# Tuning a minibinder against a mycobacterial DUF732 protein

The target, a DUF732 domain-containing protein from the Mycobacterium ulcerans group: MPTHDAFLVALGKAGITYPDAARAIAAAKWICQQVNNGTQTVDVVKQVQSSNSGLQEDGAAKFTAIAANAYCPAILSGHGANPPG

The starting minibinder, 93 residues long: MSEKERMKRALRRERRRVLRERRRVARNARTRRDRDEVEHLGFLALLLLKLIEAIENDASEEEITEITIENGTRYIRNLLRLARRLDDDDDDD

Modelled complex:
């Protein structure tokens, strides 16, 4: 199964809606670019939430986890995330 | 060396790093924030162990994905909780 299809299936299983597949995929890749550029993971999640008025913080966290698993899995094991303190 | 073996080795190394850090924070824990960090690091070590065990048990790619996403979501929620506590402390000044 292609990575994009697995990503979209995972979004559906999580109950996350999106305007279209291309925009969802672009948002996922944007997330990975921001973390790779040094933006803190929590700030990226907040930006996802603010750019998608239909997502609450919990939905943005789920989206970010699904996106990272498909495109930048290292952030789910603690890389690329800054500690809050 | 196989891709699976590379993944397991990297995950075991990361888990050892996380557990060492957890011990350091726990020895010096004095605040609620310190205790939250100890719990957060323990949670991350558990996530890594679940992935290692799934790979050792020949879990399908789908099963590994489901475990990663579920635990990744919980990891990110904990980061958000810790970030809010830091913001609350800064607001007092």
């Amino acid at each position: 199964m292609p990575t994009h299809d697995a990503f979209l299936v995972a979004l559906g299983k999580a109950g996350i809606t999106y305007p279209d597949a291309a925009r969802a995929i672009a948002a996922a890749k944007w997330i990975c670019q921001q973390v790779n550029n040094g933006t803190q993971t929590v700030d990226v999640v907040k930006q996802v939430q603010s750019s998608n008025s239909g997502l609450q913080e919990d939905g943005a966290a789920k989206f970010t986890a699904i996106a990272a698993n498909a495109y930048c899995p290292a952030i789910l094991s603690g890389h690329g995330a800054n500690p809050p303190g | 060396m196989s891709e699976k073996e590379r993944m397991k080795r990297a995950l075991r190394r990361e888990r050892r790093r996380v557990l060492r850090e957890r011990r350091r924070v726990a020895r010096n824990a004095r605040t609620r924030r310190d205790r939250d960090e100890v719990e957060h690091l323990g949670f991350l070590a558990l996530l890594l162990l679940k992935l290692i065990e799934a790979i050792e048990n020949d879990a399908s790619e789908e099963e590994i994905t489901e475990i990663t996403i579920e635990n990744g979501t919980r990891y990110i929620r904990n980061l958000l909780r810790l970030a809010r506590r830091l913001d609350d402390d800064d607001d007092d000044d």

The site is mostly helical, and the binder meets it chiefly through its third helix. Binder Ile69, Thr73, Ile76, Leu79 and Leu80 cover a target surface that includes Thr41, Val42, Val45, Ala61, Ala65 and Ile66. Salt bridges flank this patch: binder Glu62 and Glu66 pair with target Lys13, and binder Arg77 and Arg84 with target Asp58 and Glu57, respectively.

However plausible, all structures and binding effects here are computed, not measured. Each variant is compared with the parent sequence, meaning the best design so far.

## T65I+L79M

Q: What's the binding verdict on T65I+L79M?

A: Unfavorable: much weaker predicted binding. In the parent sequence, binder Thr65 grazes target Asn69 and binder Leu79 rests on target Thr41. The variant loses a hydroxyl, trades a branched side chain for a more flexible one, and cannot be placed reliably. Either substitution could be responsible.

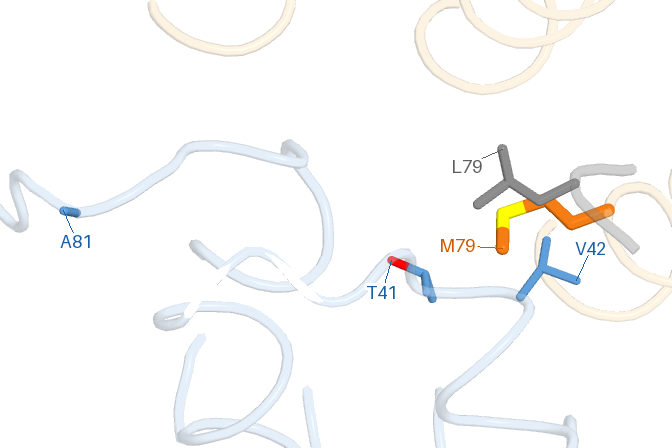
L79M near target Thr41, Val42 and Ala81, with the old side chain gray, the new one orange and target residues blue. These views use one predicted model apiece and draw its polar contacts as dashes; only those that persist from model to model count as bonds in the text.

## T68V

Q: Is T68V harmful or helpful?

A: Very harmful, the prediction suggests. Binder Thr68, on helix 3, lightly touches target Asn69 and Leu76. Valine is nearly the same shape, yet no convincing complex forms, so the threonine hydroxyl may matter.

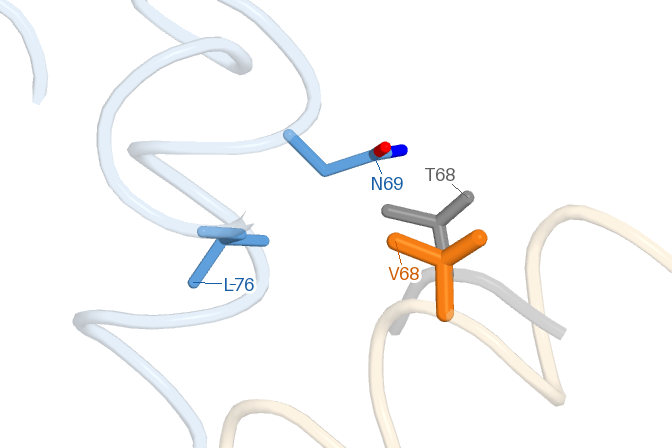
T68V beside target Asn69 and Leu76.

## I69Q+L79Y

Q: Is binding to the target diminished in the I69Q+L79Y variant?

A: Yes, predicted binding is greatly diminished. Binder Ile69 normally lies against target Ile66 and Asn69, and binder Leu79 against target Thr41. The variant has no dependable binding position. Polar glutamine may suit the first spot poorly, or tyrosine may crowd the second.

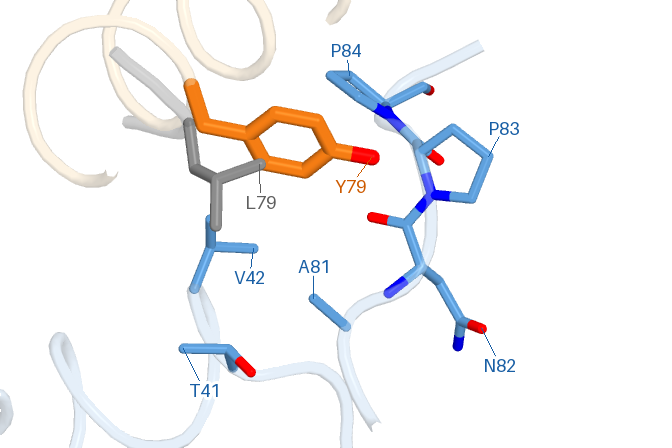
L79Y, overlaid on the parent pose, near target Thr41, Val42 and Ala81 through Pro84.

## E14L+T65L

Q: Is binding better after E14L+T65L, or not?

A: Not. It's predicted to be far worse. Binder Glu14, on helix 1, hydrogen-bonds to target His79, which a leucine side chain cannot do. That may contribute, but binder Thr65 also changes beside target Asn69, and the new arrangement is uncertain.

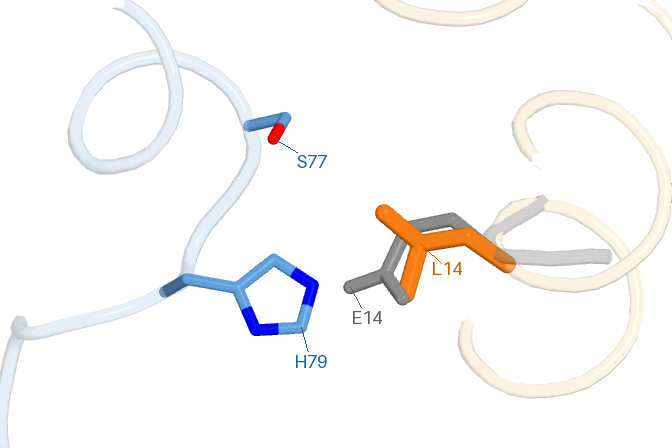
E14L, overlaid on the parent pose, near target Ser77 and His79.

## R77N+L82G

Q: What's the binding verdict on R77N+L82G?

A: Unfavorable: computed binding is much weaker, with no trustworthy fit. Neutral asparagine cannot keep binder Arg77's salt bridge to target Asp58. Binder Leu82 has no lasting target contact, but glycine there could loosen helix 3.

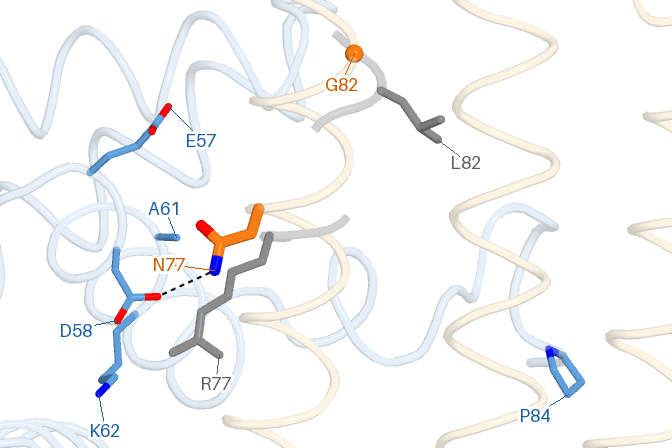
R77N+L82G with target Glu57, Asp58, Ala61, Lys62 and Pro84.

## L86R

Q: Is L86R harmful or helpful?

A: Neither, apparently: predicted binding is about the same. At this position, near the end of binder helix 3, neither side chain steadily touches the target. The parent sequence keeps its leucine.

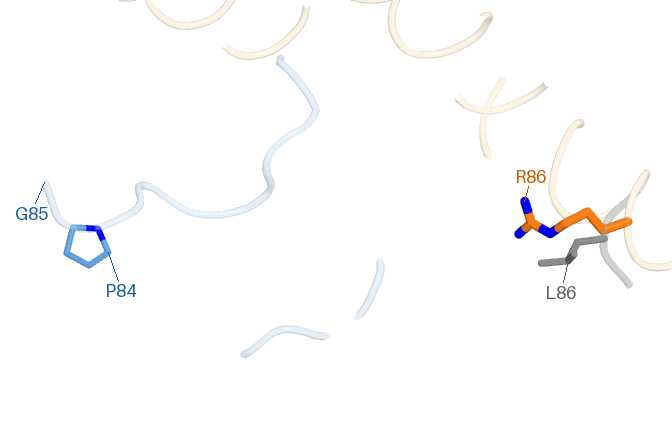
L86R near target Pro84 and Gly85.

## I76L

Q: Is binding diminished in the I76L variant?

A: Yes, sharply, according to the prediction. Binder Ile76 sits mid-interface among target Val45, Ala61, Thr64 and Ala65. Leucine is similarly hydrophobic but branches farther from the backbone, and the variant finds no clear seat. Its shape may fit poorly in this sequence context.

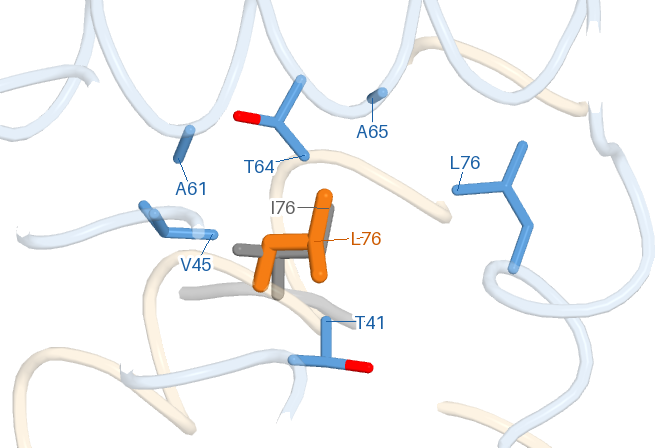
I76L among target residues including Val45, Ala61, Thr64 and Ala65.

## R84A

Q: Is binding better after R84A, or not?

A: Not. It's modelled as worse. Alanine removes binder Arg84's salt bridge to target Glu57, and the binder's placement becomes doubtful. The charge pair probably helps secure this end of helix 3.

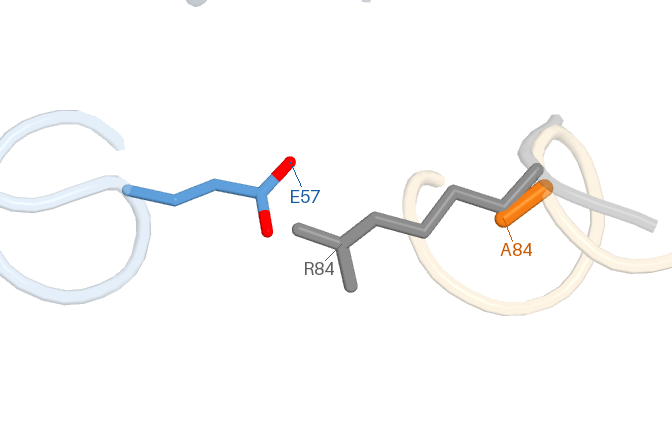
R84A opposite target Glu57.

## I76L+R77A

Q: What's the binding verdict on I76L+R77A?

A: Favorable: stronger predicted binding. Binder Leu76 takes over isoleucine's contacts with target Val45, Ala61, Thr64 and Ala65. Binder Ala77 gives up the salt bridge and only brushes target Asp58 and Ala61. The binder shifts, bringing its Arg33 against target Gln40 and its Thr73 against target Ala61.

Since I76L alone fares badly, R77A makes the difference when leucine is present, perhaps because a small neighbor lets the helix resettle. R77A alone is untested. Both substitutions enter the parent sequence.

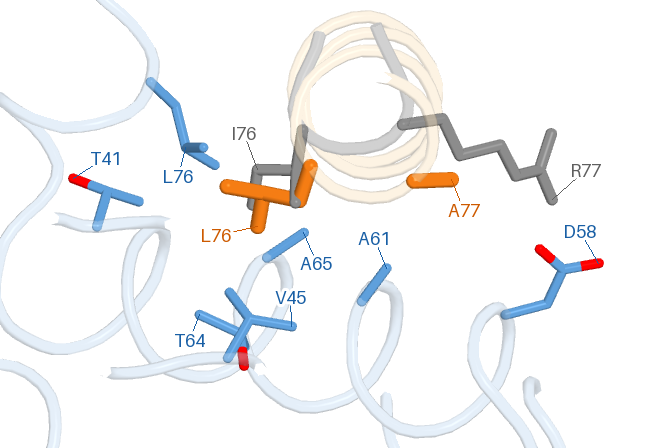
I76L+R77A with target residues including Val45, Asp58, Ala61, Thr64 and Ala65.

## L47V+Y75F

Q: Is L47V+Y75F harmful or helpful?

A: Very harmful, as modelled. Binder Leu47, on helix 2, leans on target Ser77, while binder Tyr75 skims target Thr41 and Ile75. Valine's shorter reach or phenylalanine's missing hydroxyl could explain why no reliable complex emerges.

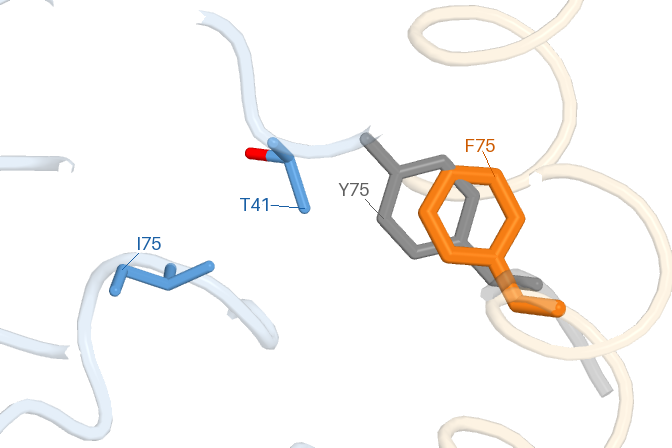
Y75F near target Thr41 and Ile75.

## T68V in the I76L+R77A background

Q: Is binding diminished when this parent sequence takes T68V?

A: Yes, predicted binding falls steeply. Binder Thr68 now sits more fully against target Leu76, yet the more hydrophobic valine again leaves the placement unresolved. This strengthens the case for the hydroxyl, though no hydrogen bond to the target accounts for it.

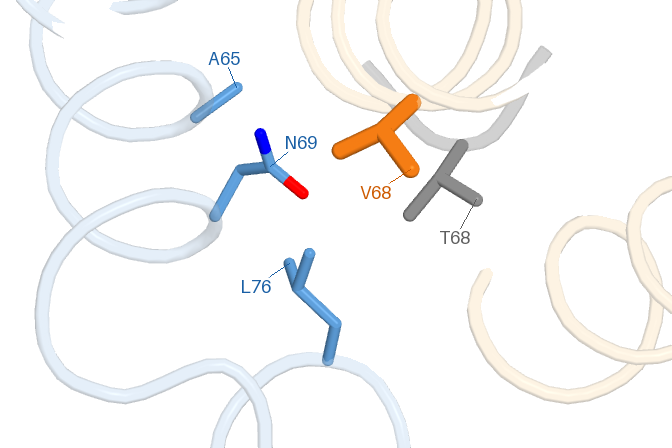
T68V with target Ala65, Asn69 and Leu76.

## A10E

Q: Is binding better after A10E, or not?

A: Not. It's computed to be far worse, with no settled fit. Binder Ala10, on helix 1, has no persistent target contact, so the contacts offer no explanation. A larger, charged residue might disturb the binder's own fold.

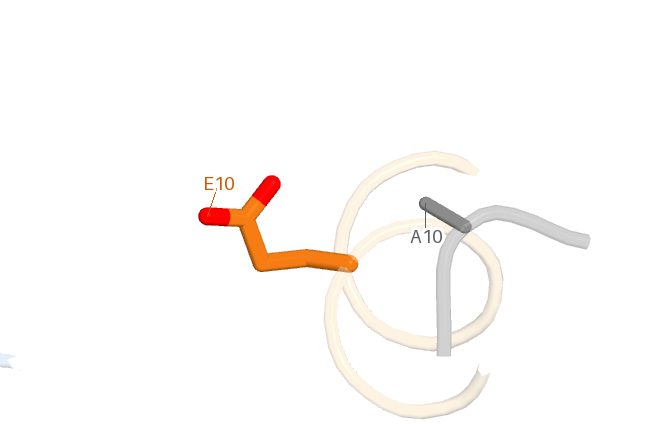
A10E, overlaid on the parent pose, with no target residue close enough to draw.

## I69S+T73D

Q: What's the binding verdict on I69S+T73D?

A: Unfavorable: much weaker predicted binding. Serine removes most of the surface that binder Ile69 offers target Ile66 and Asn69. Aspartate adds charge where binder Thr73 meets target Ala61 and Lys62. Despite that nearby lysine, no credible complex results, perhaps through lost packing or the cost of burying a charge.

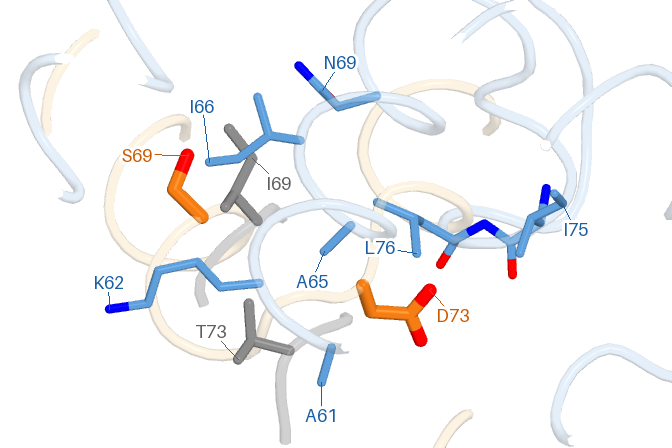
I69S+T73D, overlaid on the parent pose, with target residues including Ala61, Lys62, Ile66 and Asn69.

## M7W

Q: Is M7W harmful or helpful?

A: Harmful, going by the prediction. Neither methionine nor tryptophan at this helix 1 position holds a target contact, but binder Arg33 loses touch with target Gln40. The bulky ring presumably acts indirectly.

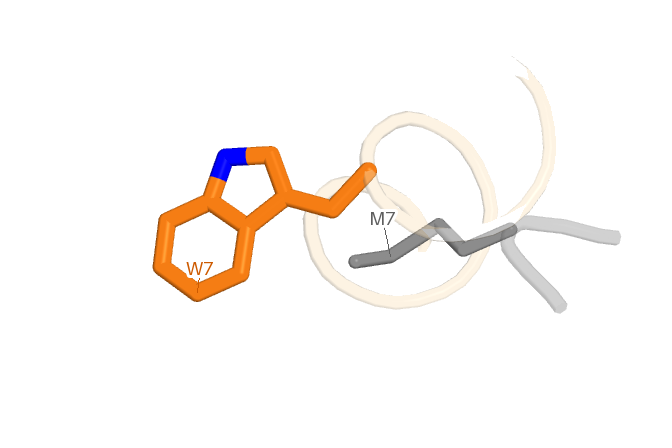
M7W, with the old binder overlaid on the new pose and no target residue close enough to draw.

## L44F

Q: Is binding diminished in the L44F variant?

A: Yes, a large drop is predicted. Binder Leu44, on helix 2, fits against target loop residues Ser77 and Gly78. With phenylalanine the binding position is unclear, suggesting that the loop has little room for a rigid ring.

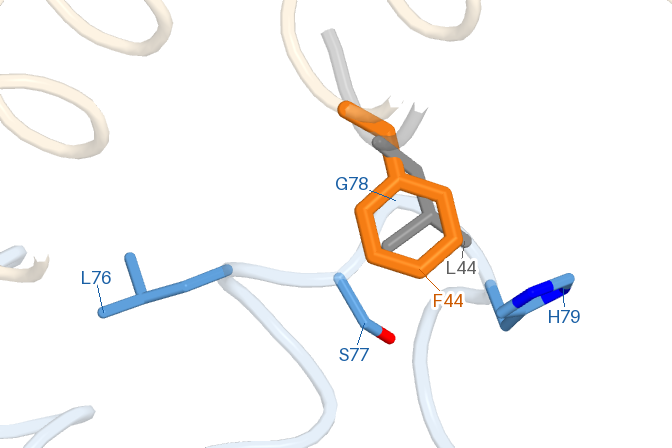
L44F beside target Leu76, Ser77, Gly78 and His79.

## D36N+I69P

Q: Is binding better after D36N+I69P, or not?

A: Not. It's expected to be far worse, and the complex is poorly defined. Binder Asp36, on helix 2, only grazes target Val42, whereas binder Ile69 nestles against target Ile66 and Asn69. Proline could spoil that packing and kink helix 3, though the lost aspartate charge may also count.

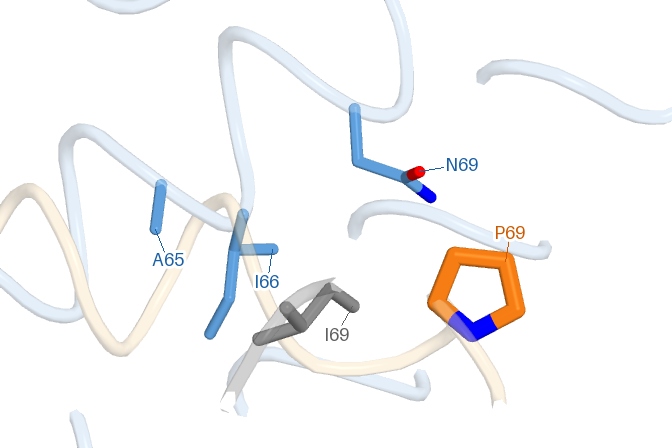
I69P, overlaid on the parent pose, near target Ala65, Ile66 and Asn69.

## L86R in the I76L+R77A background

Q: What's the binding verdict on L86R in this parent sequence?

A: Favorable: much stronger predicted binding. Binder position 86 has no steady target contact before or after, although binder Ile69 gains one with target Lys62. Arginine may suit an exposed position beside the binder's aspartate-rich tail, but the contacts don't explain why a previously neutral substitution now helps so much. L86R is kept.

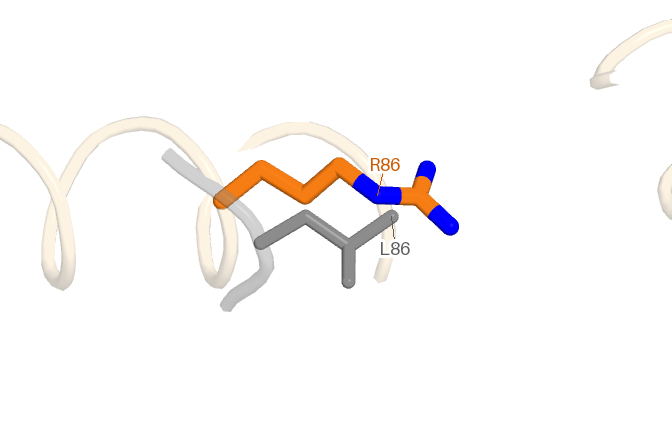
L86R, with no target residue close enough to draw.

## What this target wants from a binder

The best design, I76L+R77A+L86R, is predicted to bind far better than the start: MSEKERMKRALRRERRRVLRERRRVARNARTRRDRDEVEHLGFLALLLLKLIEAIENDASEEEITEITIENGTRYLANLLRLARRRDDDDDDD

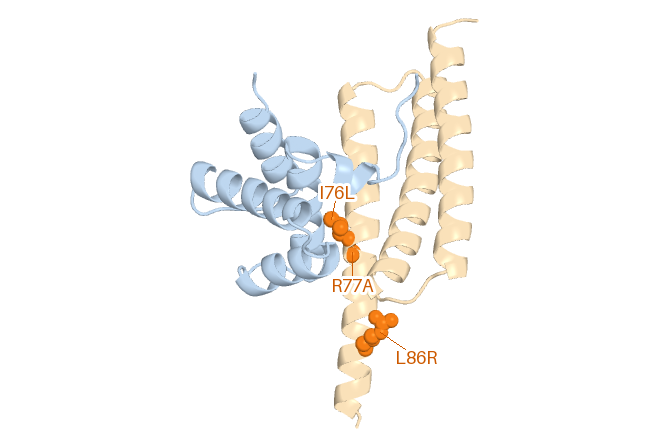
The final complex, with the target pale blue, the binder pale orange and the I76L+R77A+L86R side chains as orange spheres.

The predictions favor a largely hydrophobic stripe on binder helix 3. Its Leu76 covers target Val45, Ala61, Thor64 and Ala65, with binder Ile69 and Thr73 on one side and Leu79 and Leu80 on the other. Context matters: leucine at 76 is favored with a small alanine at 77, and arginine at 86 helps once that pair is present.

Around the stripe, the modelled interface uses complementary charges. Binder Glu62 and Glu66 pair with target Lys13, binder Glu70 with target Lys62, binder Arg32 with target Asp43, and binder Arg84 with target Glu57. The bridge to target Asp58 appears dispensable. Binder Arg17, Arg33 and His40 add hydrogen bonds to the target backbone.

The predictions argue against removing binder Thr68's hydroxyl, trimming Arg84 to alanine, putting bulky aromatics at binder positions 7 or 44, or adding glutamate at 10. Polar residues and proline at binder position 69 also look unpromising, although each is tested only alongside another substitution.